A nanobody against a DUF2849 domain, substitution by substitution

The surface our binder covers is a patchwork of helix, strand and loop. One helix offers small hydrophobic side chains, another is crowded with charges, and the strands and loops add an exposed tyrosine, acidic groups and open backbone. It belongs to a DUF2849 domain-containing protein from a Deltaproteobacteria bacterium.

The target sequence: MPPATHWVVTASFTDDGSNAYRRADGTWSRALAEAGLLTEEATGKVHAAQAVADEQRLISDPYVIEVHASDSKVEALSARERIRATGPTVPIRRPDSGLRR

The starting nanobody: QVQLQESGGGLVQAGGSLRLSCAASGSTSRIKDMGWYRQAPGKQRELLASIRSSGYADYADSVKDRFTISRDNAKNTVYLQINSLKPEDTAVYYCNSEDLLPDFSVEEYWGQGTQVTVSS

Folding the sequences together gives this model.
Amino acid sequence: MPPATHWVVTASFTDDGSNAYRRADGTWSRALAEAGLLTEEATGKVHAAQAVADEQRLISDPYVIEVHASDSKVEALSARERIRATGPTVPIRRPDSGLRR
Amino acid sequence: QVQLQESGGGLVQAGGSLRLSCAASGSTSRIKDMGWYRQAPGKQRELLASIRSSGYADYADSVKDRFTISRDNAKNTVYLQINSLKPEDTAVYYCNSEDLLPDFSVEEYWGQGTQVTVSS
């Protein structure tokens, strides 16, 4: 199928601030590829509102973004959302130190 | 409405460093993140780094070893430390913010830019 406009609900995990994507089953992933694809922006806004109401301990600042989806790829329309989707890009904290070097 | 004011640009020798600043004013309570872009002559504007209100930062691969973004939430100001500057870093550097709207969409605001020129 050709790429088509979809919507994804994204947020930040409260514990470390990393990027979160809402799955179709209502759980949250760090991978955009696992995000539940919505065909209506309004549905994403309802889910974001529910997350604010019910999931504050897990995620913060939910919002809806546009993506283009094809059979095997999901790509955010904005450059900012694309680099956030490539995983953590903060200065790397080593697992054994817990602090940025 | 958010207003962004960049400062700290200038002429610097290759290998040198600069610290860019961007102060946000106006309706700043809904800013979810701020970021830095640059645009070299004849090129498209490119995203360099962004930082969330939590302090979590994202970097483009091309600059992640040399650039550091940070923020001071009390001053609504973000900084871009740019080290080991090269002539190809010569560009206008733009500050950007994204505001989280009440309807869970986002809106962008841009500064006027600050020139960074790296001499060999």

Every structure and outcome here is computed, so we are comparing a model's predictions of binding, with nothing measured. Numbering runs sequentially along each chain, without an antibody scheme.

At the start, the binder's CDR1 sits by target Y63, R80, E81 and R84, its CDR2 reaches target G17 and V90, and its CDR3 spans target R80, Y63 and the helix around A48. Substitutions are always in the binder, and each mutant is built on and compared with the incumbent, the best design so far.

We begin with Y59S in CDR2 and N96Q in CDR3, a mutant less likely to bind, by the model. Glutamine keeps the asparagine's hydrogen bond to target R80, but serine loses the tyrosine's packing on target V90. Binder A57 also loses its backbone hydrogen bond to V90, suggesting that this edge loosens.

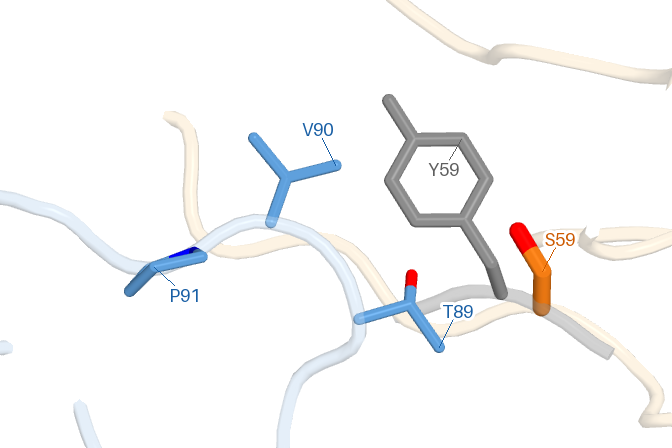
Y59S near target T89, V90 and P91, with the old side chain gray, the new one orange and target residues blue. In every panel, a dashed line is a polar contact in that particular model; a bond that most other predictions lack is treated as absent in the text.

G35Y in CDR1 with Y56G in CDR2 is strongly disfavored by the calculation. The glycine only grazed target R80, while the tyrosine lay against target D16, G17, S18 and V90. The mutant cannot be placed reliably, so crowding at 35 and lost packing at 56 are only guesses.

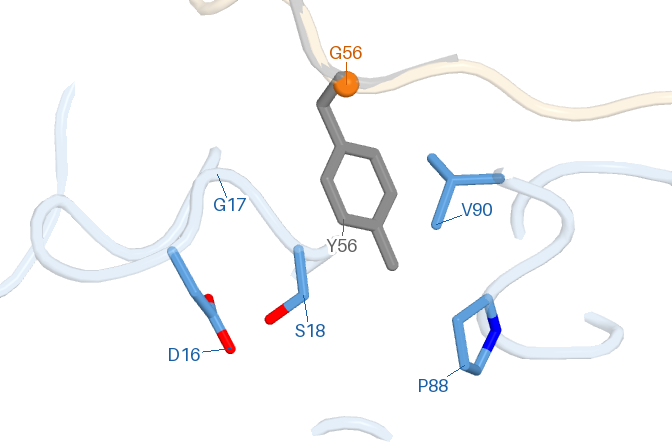
Y56G, laid onto the earlier design's pose, with target D16, G17, S18 and V90.

The pair R52L in CDR2 and N96Y is expected to hurt. Arginine hydrogen-bonded to target S12, N19 and the G17 backbone, which leucine's hydrocarbon side chain cannot do. Tyrosine rests against target R80 where asparagine made a hydrogen bond. The binder shifts, plausibly because these directional bonds helped position it.

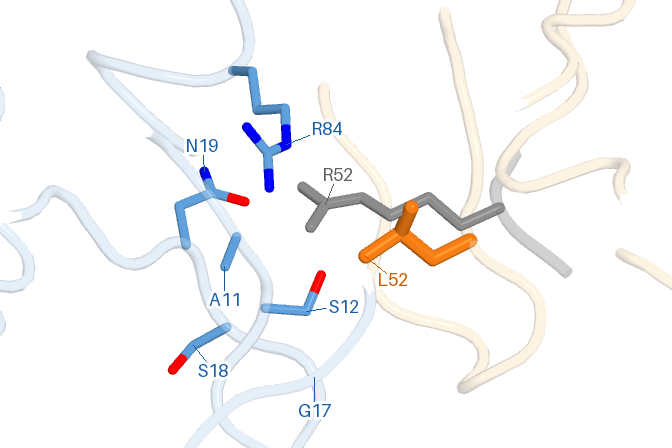
R52L among target S12, G17, N19 and R84.

With K32Y in CDR1 and L100Y in CDR3, binding becomes much less likely, by the model. Lysine touched target Y63 and formed a salt bridge with target E81; its replacement finds no stable partner. Tyrosine 100 keeps the leucine's packing on target D61 and Y63 and adds a hydrogen bond to the D61 backbone, which does not rescue the pair.

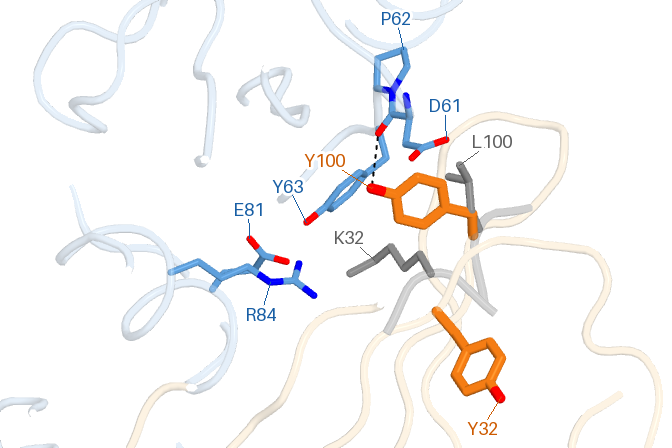
L100Y and K32Y beside target D61, Y63 and E81.

Y56P and Y59Q, both in CDR2, leave the predicted binding about where it was. Proline trades the tyrosine's broad footprint for target G17 and I92, glutamine only brushes target V90, and binder S54 gains a hydrogen bond to the G17 backbone. Neither tyrosine seems indispensable. The starting design remains the incumbent.

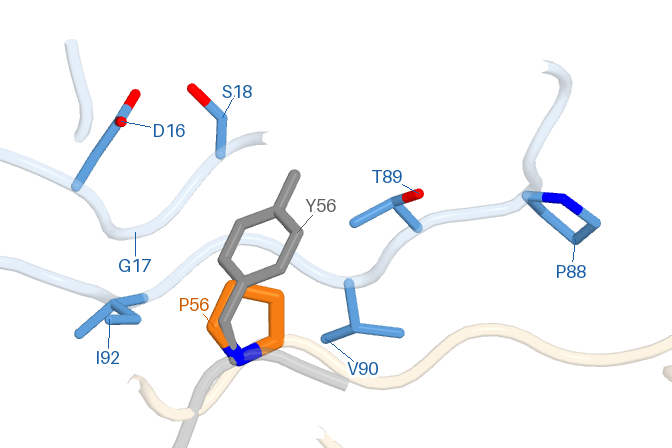
Y56P near target G17, S18, V90 and I92.

The calculation favors K32I with S53R in CDR2. Isoleucine gives up the salt bridge to target E81 but packs against target D61 and Y63, and removes a positive charge from beside target R80 and R84. Arginine forms a salt bridge with D61, which serine scarcely reached. Binder E98 also gains one with R84. Better-placed charge is a reasonable explanation, and this mutant becomes the incumbent.

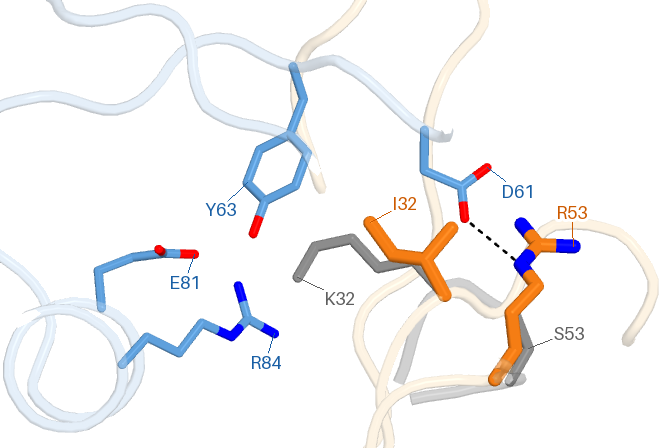
K32I and S53R with target D61, Y63, E81 and R84.

D33E in CDR1 with Y56E is less likely to bind, by the model. Aspartate paired with both target R80 and R84, whereas the longer glutamate holds only R80. Glutamate 56 hydrogen-bonds to the backbone of target S18 but loses the ring's contact with target P88. Either loss could matter.

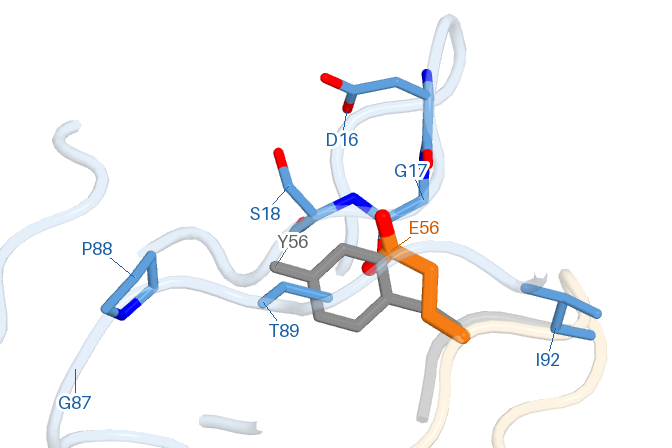
Y56E near target G17, S18 and P88.

S54T in CDR2 and D103S in CDR3 are together expected to help. Threonine's extra methyl group may be what turns a glancing contact with target G17 into packing. Serine surrenders the salt bridge to target K45, and binder D33 lets go of target R84. Meanwhile binder R52 gains a hydrogen bond and packing with target Y63 and a salt bridge with target E81, which may outweigh those losses. We carry both substitutions forward.

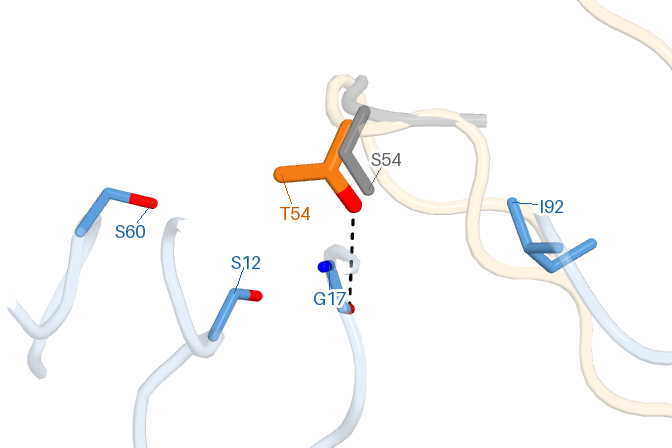
S54T beside target S12, G17 and I92.

Y56M with F104K in CDR3 is heavily disfavored by the calculation. Phenylalanine covered target A48, A49 and V52, a hydrophobic patch. Lysine keeps the backbone bond to target V64 but loses A49 and V52, and brings its charge up to target K45. Methionine covers less than tyrosine did, and binder R52 leaves target Y63 and E81.

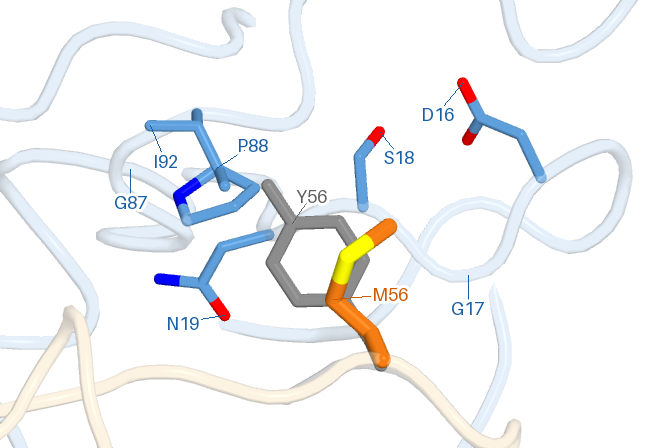
Y56M near target G17, S18, N19 and P88.

By the model, I32S with R53I is far less likely to bind. Serine loses the packing on target D61 and Y63, and isoleucine cannot replace the salt bridge to D61. Neither holds a lasting contact, and binder R52 again leaves Y63 and E81. This supports the value of the earlier pair without separating its members.

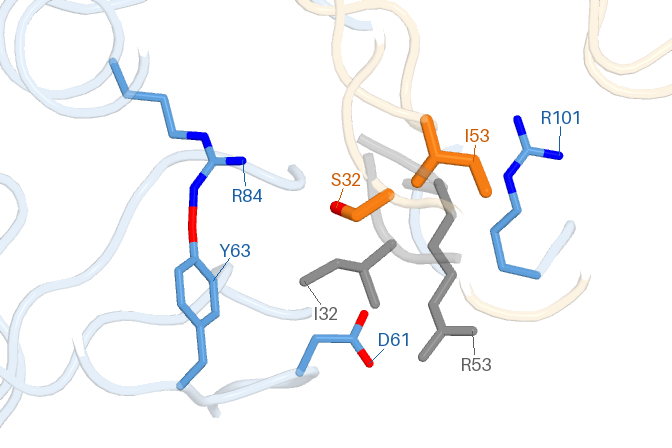
I32S and R53I with target D61, Y63 and R84.

Two CDR3 substitutions, L100I and F104T, are expected to hurt badly. Isoleucine, branching closer to the backbone than leucine, keeps target D61 but loses Y63. Threonine touches only target A48, giving up A49, V52 and the backbone bond to V64. Both sites appear sensitive to reach and shape.

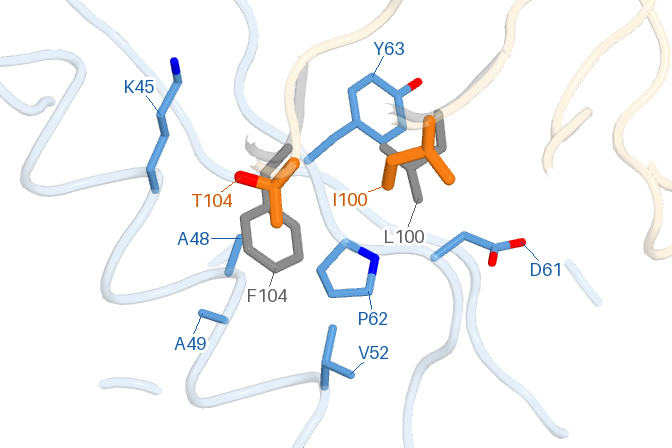
F104T and L100I against target A48, A49, V52, D61 and Y63.

The calculation disfavors S50L with R52Y in CDR2. Leucine packs against target R80, which serine hardly met. Tyrosine stays against target R84 but lacks the arginine's bonds to target Y63 and E81, and binder Y56 comes off target G17 and S18. Added bulk seems a poor exchange for that polar network.

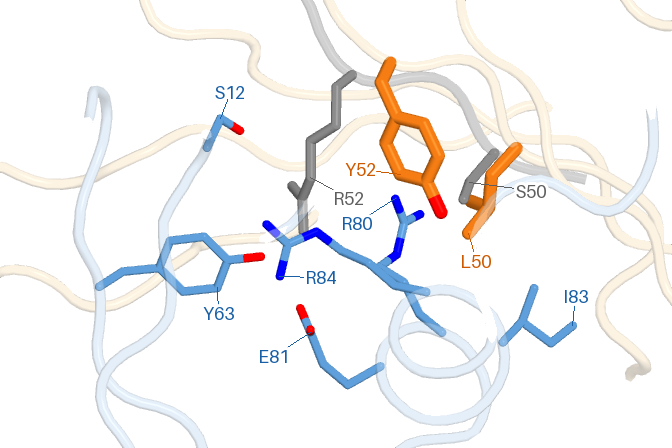
R52Y and S50L among target Y63, R80, E81 and R84.

R52Q with F104P makes binding much less likely, by the model. Glutamine hydrogen-bonds to target E81 but cannot form a salt bridge. Proline has neither an aromatic ring nor a backbone NH, and it abandons the hydrophobic patch and target V64. The nanobody docks differently, as though it had lost its anchors.

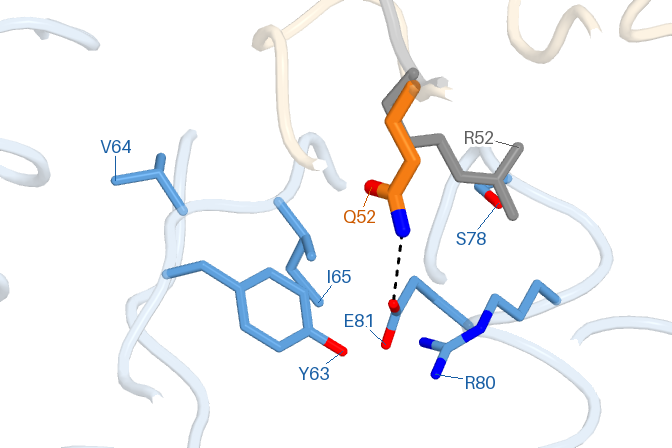
R52Q, with the old binder laid onto the new pose, near target Y63, R80 and E81.

S105T and V106T, neighbors in CDR3, are favored by the calculation. Position 105 still only skims target E41 and K45, and threonine 106 packs on target Y63 as valine did. The contacts do not explain the gain. This mutant takes over as the incumbent.

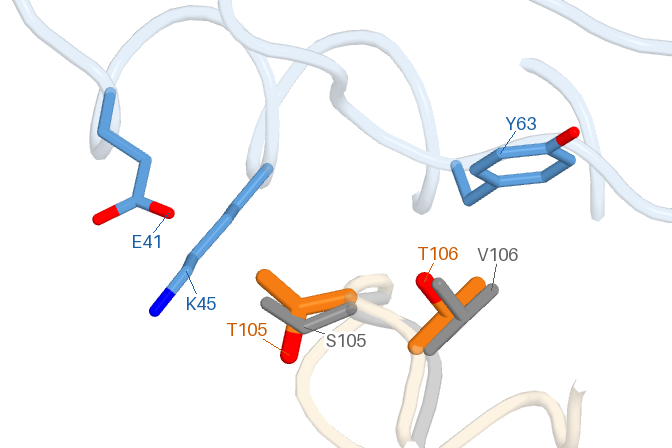
S105T and V106T with target E41, K45 and Y63.

A57D in CDR2 with S103T is expected to make little difference. Alanine was barely in reach of target P88 and V90, and aspartate makes no persistent contact. Threonine, like serine, just brushes target K45. Both positions look peripheral, and the incumbent stays.

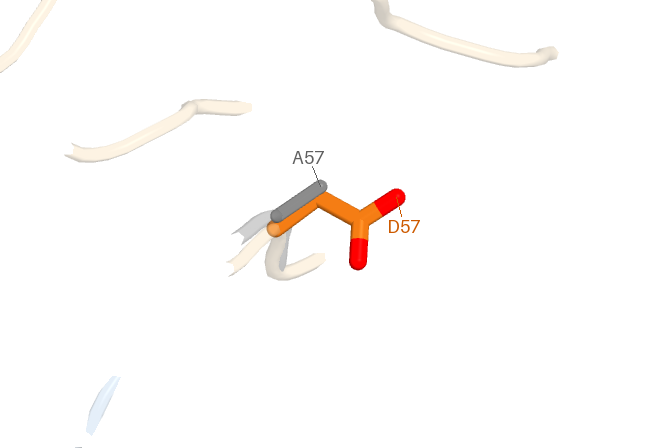
A57D, with no target residue close enough to be drawn.

The calculation strongly disfavors E98F with F104V, both in CDR3. Phenylalanine 98 packs on target Y63 and R80 but forfeits the glutamate's salt bridge to R80. Valine reaches target K45 and A48 while losing A49, V52 and the V64 bond, so hydrophobicity alone may not suffice there. Binder R52 also parts from Y63 and target E81.

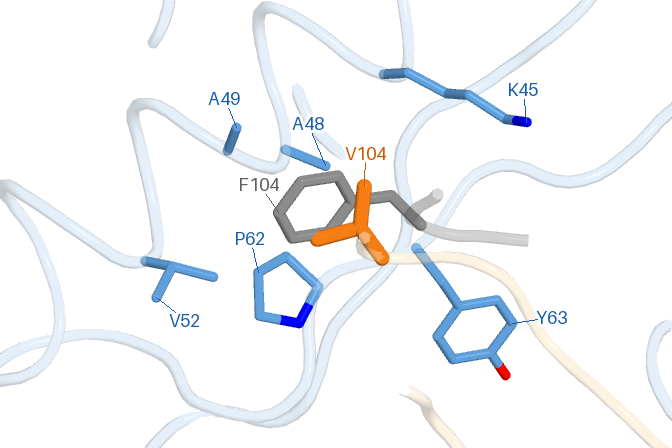
F104V beside target K45, A48, A49 and V52.

T54H with L100Y is expected to hurt a great deal. Histidine loses threonine's packing on target G17. Tyrosine keeps the leucine's partners and adds packing and a hydrogen bond to the backbone of target P62, yet binder R52 loses its salt bridge to target E81. The larger ring may disturb its neighbors, though the histidine could equally be responsible.

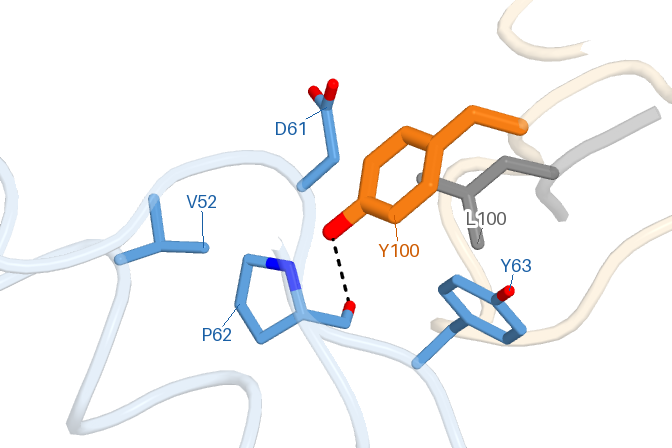
L100Y against target D61, P62 and Y63.

R53Y with Y59L is far less likely to bind, by the model. Tyrosine 53 packs on and hydrogen-bonds to target D61, but the charge pairing is gone. Leucine gains contact with target V90, while binder R52 loses packing on target Y63 and binder D58 its hydrogen bond to target N19. A neutral partner may serve D61 less well.

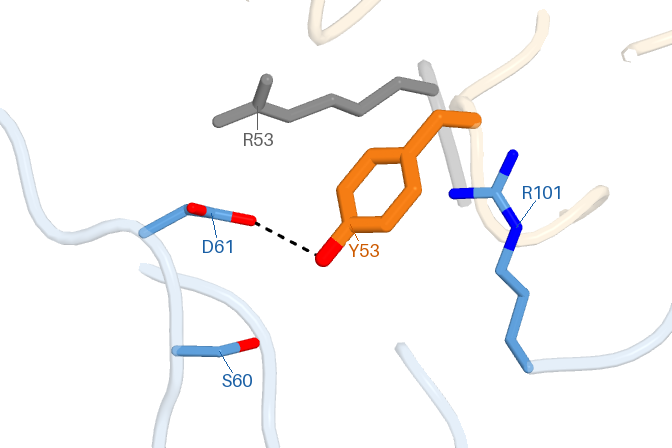
R53Y near target S60, D61 and R101.

The best design overall is therefore the incumbent carrying K32I, S53R, S54T, D103S, S105T and V106T. It is far more likely to bind than the start, by the model, and its interface is predicted with confidence.

Its sequence: QVQLQESGGGLVQAGGSLRLSCAASGSTSRIIDMGWYRQAPGKQRELLASIRRTGYADYADSVKDRFTISRDNAKNTVYLQINSLKPEDTAVYYCNSEDLLPSFTTEEYWGQGTQVTVSS

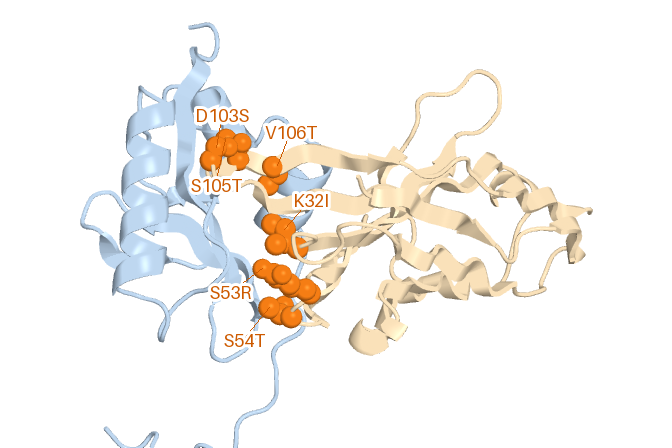
The final complex, target pale blue and binder pale orange, with side chains that differ from the start as orange spheres.

What does this target want? Substitutions always came in pairs, so preferences at single positions are inferences. The predictions favor phenylalanine at binder 104, covering target A48, A49 and V52 with its backbone bonded to V64; every mutant replacing it is strongly disfavored. Around target D61 and Y63 they favor aliphatic packing from binder I32 and L100, with binder R53 pairing with D61 and binder R52 linking Y63 to target E81.

The designs the model prefers also surround target R80 with acidic side chains, from binder D33, E98 and E108, plus a hydrogen bond from binder N96. Binder L47 and D58 pack along that same helix. Threonine suits binder 54, 105 and 106, while 57, 59 and 103 appear more forgiving, and 56 accepts proline in one pairing.

The predictions argue against smaller or charged residues at binder 104, tyrosine at 32 or 100, and neutral replacements for R52, R53 or E98, even when the new side chain picks up a contact of its own.